# A minibinder for an rRNA adenine methylase domain

The starting design is a 66-residue minibinder that lays its first strand along a strand of its target, a ribosomal RNA adenine methylase transferase N-terminal domain-containing protein from Candidatus Beckwithbacteria. All structures and binding effects here are computed, not observed.

Target sequence: MRKSILYNQNFFKDQRLVELIVRRLNIGPNDFVYEIGPGRGMITRELAKTAGKVVAVEIDPRLCLHLQVEFTANPQVKIINADWLNYRVPESNYKVFANIPFNLTAKIVNRLVTDRKFMEAFLVV

Starting binder: MRYLLDIVPVEDDEDAEPFDLERNLPKNDDGTVRTNTVRVPGGLEIPIIPVTEESLRADERERAAQ

Co-folded model of the target and the binder:
Amino acid sequence: MRKSILYNQNFFKDQRLVELIVRRLNIGPNDFVYEIGPGRGMITRELAKTAGKVVAVEIDPRLCLHLQVEFTANPQVKIINADWLNYRVPESNYKVFANIPFNLTAKIVNRLVTDRKFMEAFLVV
Amino acid sequence: MRYLLDIVPVEDDEDAEPFDLERNLPKNDDGTVRTNTVRVPGGLEIPIIPVTEESLRADERERAAQ
């Protein structure tokens, strides 16, 4: 079962919660955000409204293509097909948002300890 | 229940404990902490907030009052 499908099945049916989460991220026009596992793009759409730049990393190539089509008119949003745990981030001073299964949390936290180039990371687990 | 982890780089702390999400989840309402904060080796500080409307709004109000 693909990880992005699991995320969508377990998540964001409540737009009110999405809005509260996005406000808690405190993202503004000077922020560069890496989103891990955008799924159907519910958070991605909100980030596109407020962030200066968004790079969404989606492991599922079909979801990635769908999102690339959706965000064609949003040059601040880039959707790439990759596995974040194997993706080397070339930039510094970025924020992270991830909606991930509970069992991946330790791996991502450990990578964040190792890769100290981020400013702040938000994981929903 | 889902949780929002706010992961912040900080200076490394020799008193930090290995990260264990299950051990550090906010407790239930019988003395439940709405937000729990952990520090991990390698210099991360992690506030943990339950993903509910009540908890997110309470956290928002608490931060606005500071």
């Amino acid at each position: 079962m693909r990880k992005s499908i699991l995320y969508n099945q377990n998540f964001f049916k409540d737009q009110r919660l999405v809005e509260l989460i996005v406000r808690r991220l405190n993202i503004g026009p000077n922020d560069f955000v890496y989103e891990i596992g955008p799924g159907r793009g519910m958070i991605t759409r909100e980030l596109a409204k407020t962030a200066g730049k968004v790079v969404a990393v989606e492991i599922d190539p079909r979801l990635c293509l769908h999102l690339q089509v959706e965000f064609t008119a949003n040059p601040q949003v880039k959707i790439i097909n990759a596995d974040w745990l194997n993706y080397r981030v070339p930039e510094s001073n970025y924020k992270v948002f991830a909606n991930i299964p509970f069992n991946l949390t330790a791996k991502i936290v450990n990578r964040l300890v190792t890769d100290r180039k981020f400013m702040e990371a938000f994981l929903v687990v | 229940m889902r949780y929002l982890l706010d992961i912040v780089p900080v200076e490394d702390d020799e008193d930090a404990e290995p990260f264990d999400l299950e051990r550090n989840l906010p407790k239930n309402d019988d003395g439940t902490v709405r937000t729990n904060t952990v520090r991990v080796p390698g210099g991360l500080e992690i506030p943990i907030i339950p993903v509910t409307e009540e908890s997110l709004r309470a956290d928002e109000r608490e931060r606005a009052a500071q």

Binder Tyr3, Leu5 and Ile7 make backbone hydrogen bonds to target Val125, Leu123 and Ala121, while binder Arg2 anchors one end near target Asn99. Binder Phe19, Leu21 and Leu44 cover a largely hydrophobic surface between target Phe102 and Phe118. The binder's helix rests on target Leu20, with Asp59 and Glu60 forming salt bridges to target Arg24 and Arg23.

Each step modifies the current lead, the best design so far, and is compared with it.

## Step 1: Arg2Tyr and Gly43Glu

Following Arg2Tyr and Gly43Glu, the binder is predicted to bind less tightly. Binder Arg2 hydrogen-bonds to target Asn99 and the backbone of Asn10, Val124 and Val125; tyrosine only rests against target Tyr7, Asn8 and Val124. Binder Glu43 loses glycine's backbone bond to target Arg116. Either loss could explain the decline, so the starting design stays.

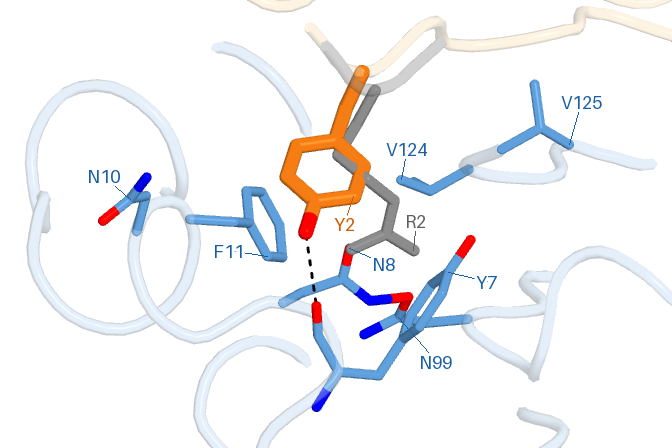
Arg2Tyr near target Tyr7, Asn99 and Val124, with the old side chain gray, the new one orange and target residues blue. These views use one predicted model apiece and draw its polar contacts as dashes; the discussion ignores those that don't recur across predictions.

## Step 2: Leu4Ile, Glu53Arg and Glu60Arg

With Leu4Ile, Glu53Arg and Glu60Arg, the modelled grip is far worse. Binder Ile4 keeps target Phe122 but trades Arg24 for Ile21. Binder Arg53 gains a salt bridge to target Asp14 yet sits near Arg16, and binder Arg60 replaces the bridge to target Arg23 with a like-charge pairing. Repulsion from this basic helix is a plausible cause.

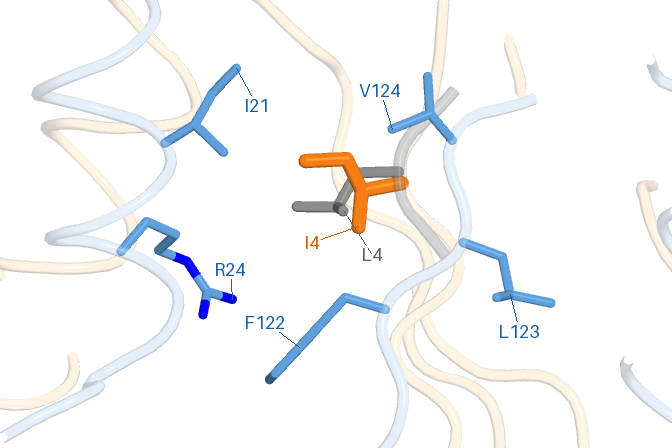
Leu4Ile beside target Ile21, Arg24 and Phe122.

## Step 3: Leu4Tyr and Asp6Leu

Carrying Leu4Tyr and Asp6Leu, the binder is expected to bind far less readily. In the current lead, both strand residues lie against target Arg24 and Phe122, and binder Asp6 also pairs with Arg24's charge. The variant has no reliable placement, so crowding by tyrosine remains only a guess.

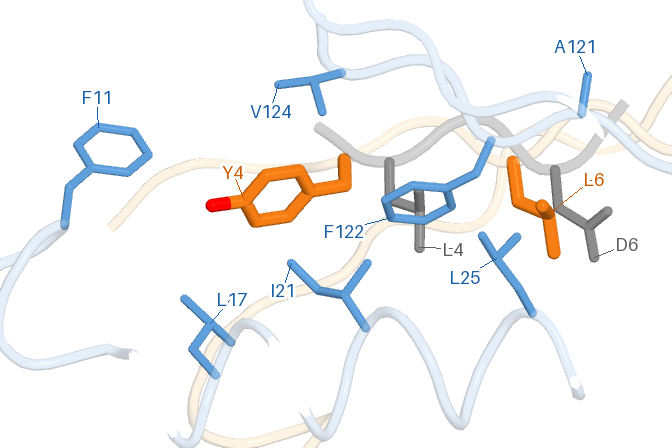
Leu4Tyr and Asp6Leu near target Ile21, Ala121 and Phe122.

## Step 4: Thr52Phe, Leu56Arg and Glu60Tyr

The Thr52Phe, Leu56Arg and Glu60Tyr variant is a much weaker predicted binder than the current lead. Binder Thr52 only grazes target Leu17, but binder Leu56 covers target Leu20 and binder Glu60 pairs with target Arg23. Putting charge on a hydrophobic contact while removing a salt bridge may be costly, although no dependable complex emerges to show it.

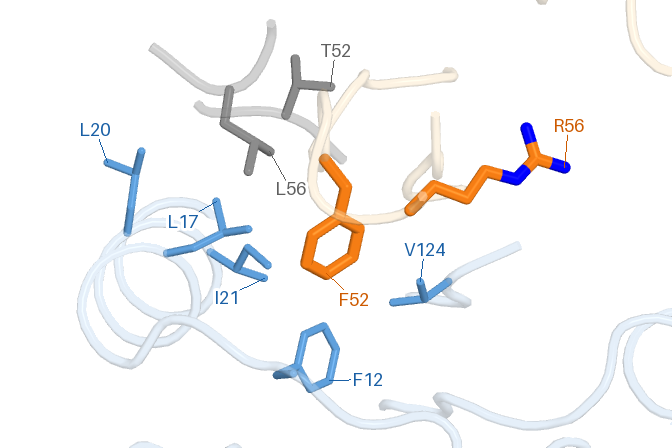
Thr52Phe and Leu56Arg near target Leu17, Leu20 and Ile21.

## Step 5: Leu5Ala, Phe19Arg and Thr52Ile

The variant with Leu5Ala, Phe19Arg and Thr52Ile is computed to bind far less tightly, and its position is uncertain. In the current lead, binder Leu5 touches target Val125 and binder Phe19 covers target Thr105 and Val109. Shrinking one and charging the other probably weakens this packing. The effect of Thr52Ile, at the edge of the interface, cannot be separated.

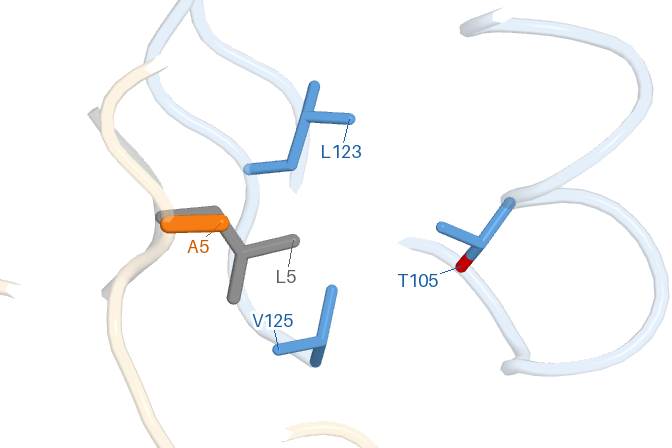
Leu5Ala near target Thr105, Leu123 and Val125.

## Step 6: Arg2Lys, Tyr3Phe and Pro9Ala

Together, Arg2Lys, Tyr3Phe and Pro9Ala reduce predicted binding. Binder Lys2 still bonds to target Asn99 but loses arginine's bonds to the target backbone. Binder Phe3 preserves the strand pairing, and binder Ala9 even adds a backbone bond to target Met119. This suggests that position 2 needs arginine's branched hydrogen-bond donor as well as its charge, though contacts with target Leu112, Phe102 and Arg116 are also lost elsewhere.

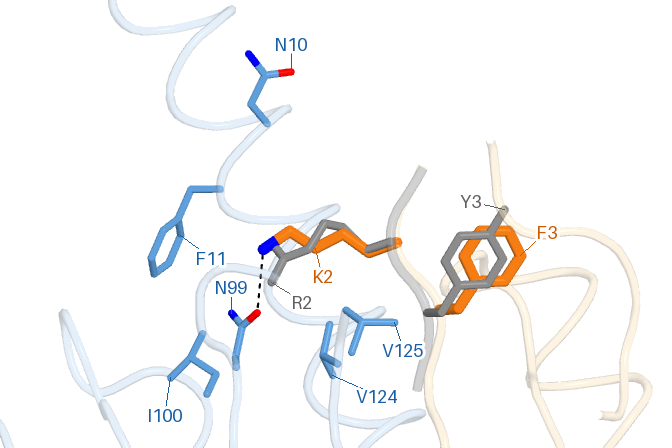
Arg2Lys and Tyr3Phe near target Asn10, Asn99 and Val125.

## Step 7: Leu5Ile, Val10Trp and Val51Tyr

Following Leu5Ile, Val10Trp and Val51Tyr, binding is predicted to be far weaker. In the current lead, binder Leu5 pairs with target Leu123, Val10 bonds through its backbone to target Arg116, and Val51 touches target Leu17. The aromatic rings may be too bulky, or isoleucine's branching may fit poorly, but without a trustworthy placement the cause stays open.

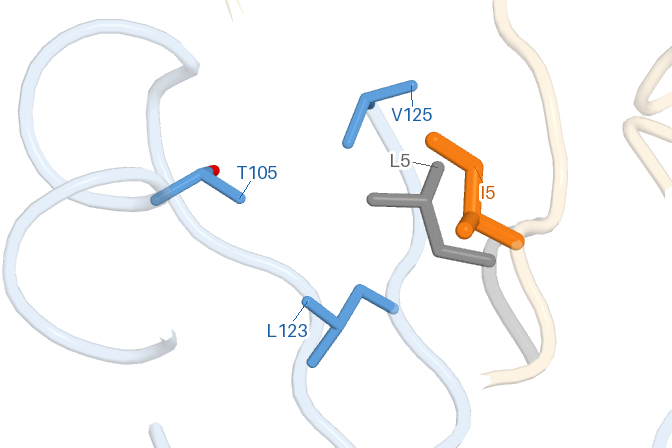
Leu5Ile beside target Thr105, Leu123 and Val125.

## Step 8: Ile7His, Leu44Tyr and Arg57Trp

With Ile7His, Leu44Tyr and Arg57Trp, the expected grip is much worse, with no convincing bound arrangement. Binder Ile7 normally nestles among target Leu112, Phe118, Ala121 and Leu123, a pocket that seems ill suited to polar histidine. The other changes add bulk where binder Leu44 meets target Val113 and Phe118, and where binder Arg57 meets target Leu20.

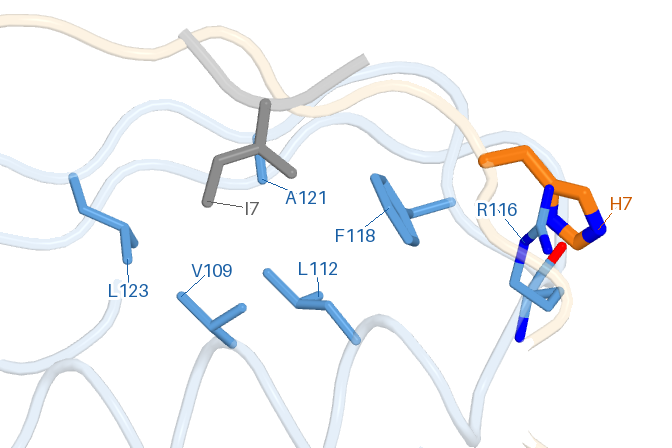
Ile7His, overlaid on the earlier design's pose, among target Leu112, Phe118 and Leu123.

## Step 9: Tyr3Trp, Asp6Tyr and Leu21Gln

Given Tyr3Trp, Asp6Tyr and Leu21Gln, the binder is predicted to bind less readily. Binder Trp3 adds packing on target Val125. Binder Tyr6 leaves target Arg24 and hydrogen-bonds to Glu120. Binder Gln21 gives up target Thr105 but bonds to the backbone of Phe102 and Ala106. The new bonds may not repay the cost of stripping water from polar groups, and binder Ile7 also loses target Leu112.

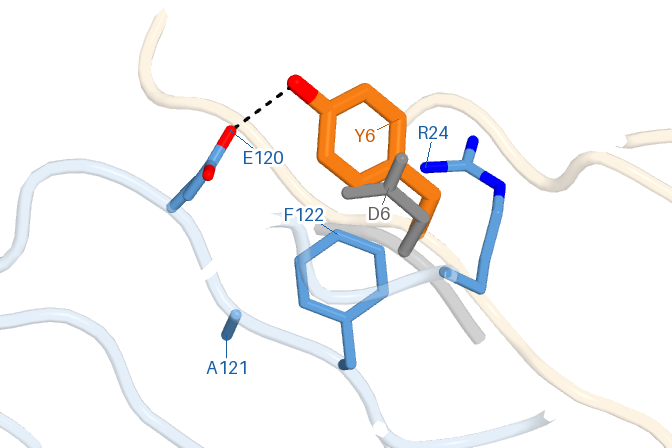
Asp6Tyr near target Arg24, Glu120 and Phe122.

## Step 10: Glu22Met, Glu53Arg and Glu60Leu

Set against the current lead, the Glu22Met, Glu53Arg and Glu60Leu variant is a far weaker binder in the model. Before the changes, binder Glu22 touches target Phe102, Glu53 touches target Leu20 and Glu60 pairs with target Arg23. The variant cannot be placed with confidence, but as in step 2, the binder's helix loses negative charge opposite a basic surface.

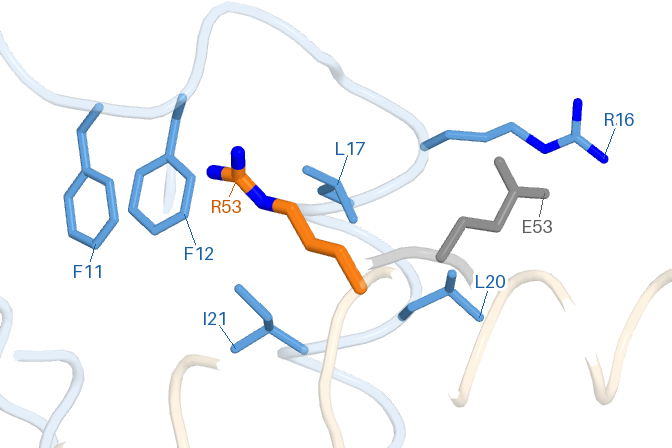
Glu53Arg, overlaid on the earlier design's pose, near target Arg16, Leu17 and Leu20.

## Step 11: Leu5Gln, Asp6Asn and Ile7Met

The Leu5Gln, Asp6Asn and Ile7Met variant is expected to bind much less tightly, and no credible complex is found. Glutamine brings polarity to the contact with target Val125, asparagine removes the charge facing target Arg24, and methionine alters the shape offered to the Leu112 pocket. Any of these might unsettle the binder's central strand.

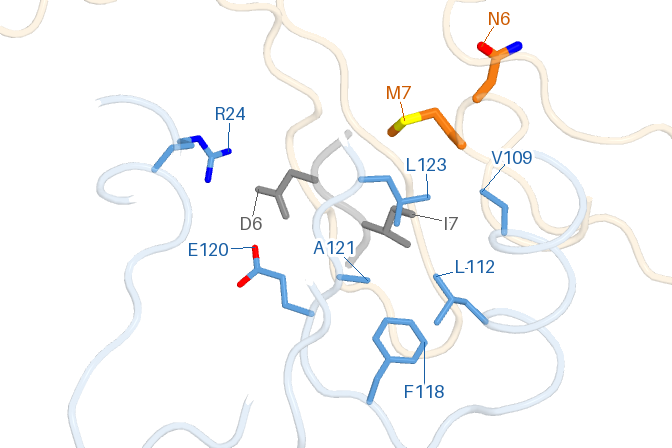
Ile7Met and Asp6Asn, overlaid on the earlier design's pose, near target Arg24, Leu112 and Phe118.

## Step 12: Pro41Lys and Val51Ala

In this binder, Pro41Lys and Val51Ala boost predicted binding. Position 41 only brushes target Val113 in either form. Binder Ala51 touches target Phe11, whereas valine touched Leu17, and binder Arg2 exchanges its bond to the target Asn10 backbone for bonding and packing with Tyr7. The smaller side chain may let this end settle better, although neither change is tested alone. Both pass into the new current lead.

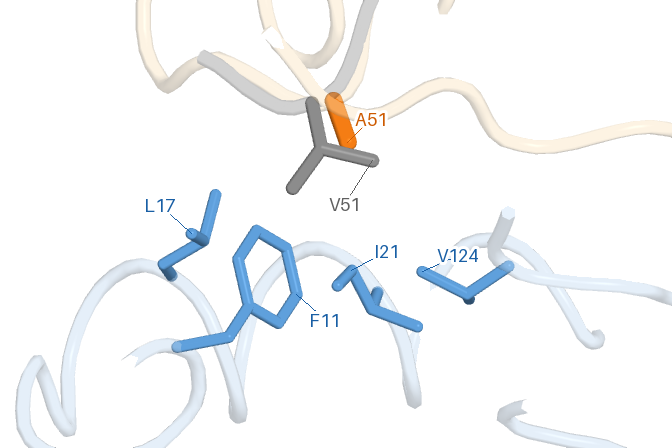
Val51Ala near target Phe11, Leu17 and Ile21.

## Step 13: Tyr3His and Leu44Tyr

Following Tyr3His and Leu44Tyr, the binder is computed to bind less tightly. Binder His3 keeps the backbone bond to target Val125. Binder Tyr44 retains target Val113 and Phe118 and adds a bond to the Val113 backbone. However, binder Ile7 loses target Leu112 and binder Val10 loses target Arg116, so the larger ring may displace its neighbours.

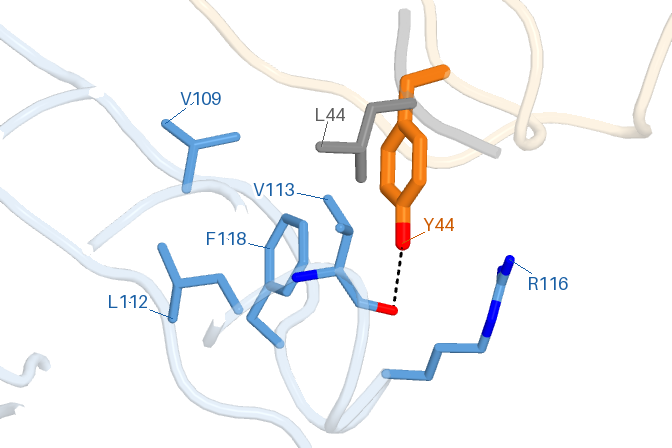
Leu44Tyr beside target Val113, Arg116 and Phe118.

## Step 14: Arg2Met, Pro9Ala and Thr52Val

With Arg2Met, Pro9Ala and Thr52Val, the predicted grip is far worse. Binder Met2 loses all of arginine's hydrogen bonds and touches only target Val124. Binder Ala9 scarcely reaches target Phe118, on which proline rested, and binder Val52 makes no lasting contact. Binder Ala51 also leaves target Phe11. Both ends of the binder's strand appear to loosen.

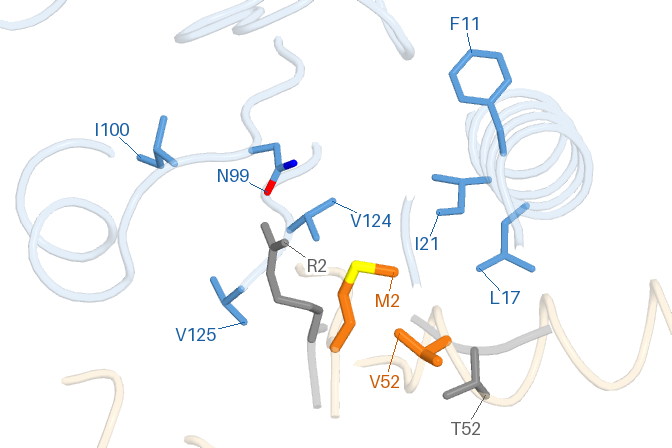
Arg2Met and Thr52Val near target Phe11, Leu17, Asn99 and Val124.

## Step 15: Asp6Met, Val8Thr and Pro47Arg

Carrying Asp6Met, Val8Thr and Pro47Arg, the binder is expected to bind more readily. Binder Met6 still lies against target Arg24 and Phe122, giving up the salt bridge but also the like-charge pairing with target Glu120. Binder Thr8 touches Glu120 more lightly than valine did, and position 47 has no persistent contact before or after.

Relief of repulsion may help, but it cannot be the whole story, since the variants with leucine, tyrosine or asparagine at position 6 all fare worse. Methionine's flexibility or the accompanying changes may make the difference. All three changes enter the current lead.

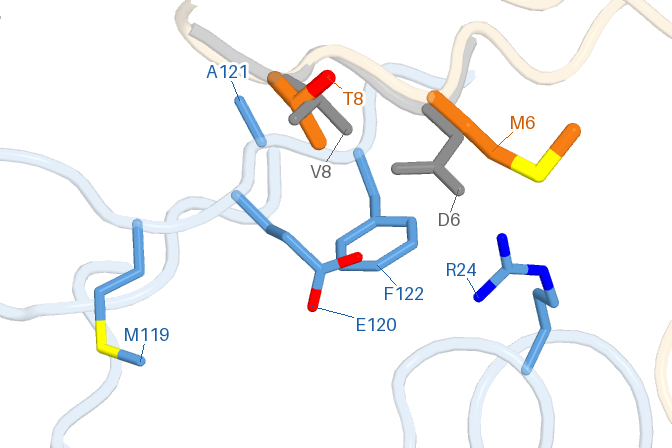
Asp6Met and Val8Thr near target Arg24, Glu120 and Phe122.

## Step 16: Met1Gln, Lys27Arg and Asn28Pro

The Met1Gln, Lys27Arg and Asn28Pro variant is predicted to be about equivalent to the current lead. Binder Met1 only skims target Tyr7 and Val125, and none of the new residues holds a steady contact. These positions seem peripheral, and the changes are not kept.

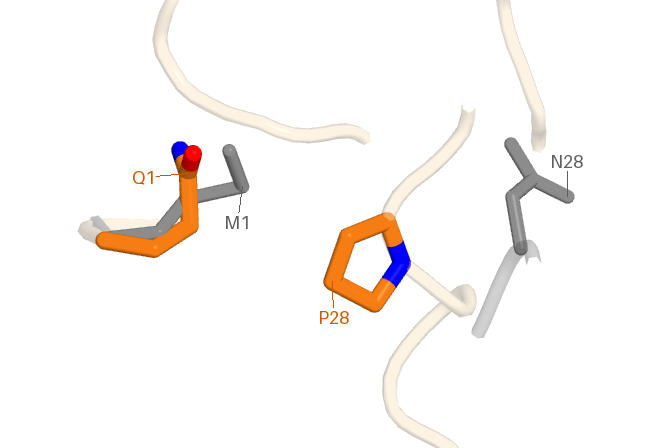
Met1Gln and Asn28Pro, with no target residue close enough to draw.

## The final design

The best design comes from step 15 and carries Asp6Met, Val8Thr, Pro41Lys, Pro47Arg and Val51Ala. It is predicted to bind far better than the start, with a confidently modelled interface.

Final binder: MRYLLMITPVEDDEDAEPFDLERNLPKNDDGTVRTNTVRVKGGLEIRIIPATEESLRADERERAAQ

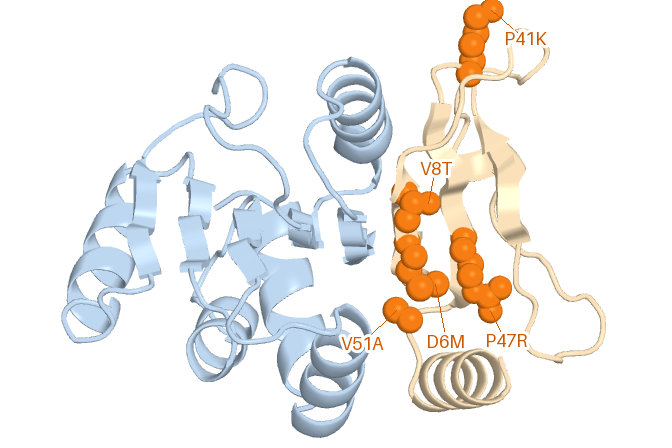
The final complex, with the target pale blue, the binder pale orange and side chains that differ from the start as orange spheres.

## What this target wants

The predictions favor a binder strand paired with target Ala121, Leu123 and Val125. Arginine at binder position 2 supplies hydrogen bonds that tyrosine, lysine and methionine do not reproduce. Aliphatic Leu4, Leu5 and Ile7 provide packing, with Met6 against target Arg24 and Phe122, and Pro9 on target Phe118.

Around that strand, they favor hydrophobic binder residues at 19, 21, 44 and 56, a small side chain at 51, and backbone bonds from binder Val10, Gly42 and Gly43 to target Arg116. Acidic binder residues at 53, 59 and 60 complement target Arg16, Arg24 and Arg23.

The predictions disfavor polar or charged replacements in the hydrophobic contacts, larger rings at binder positions 44 and 51, and added positive charge facing the target's basic helix. Because every step combines changes, these preferences are inferences from patterns, and no single change is shown to cause an outcome.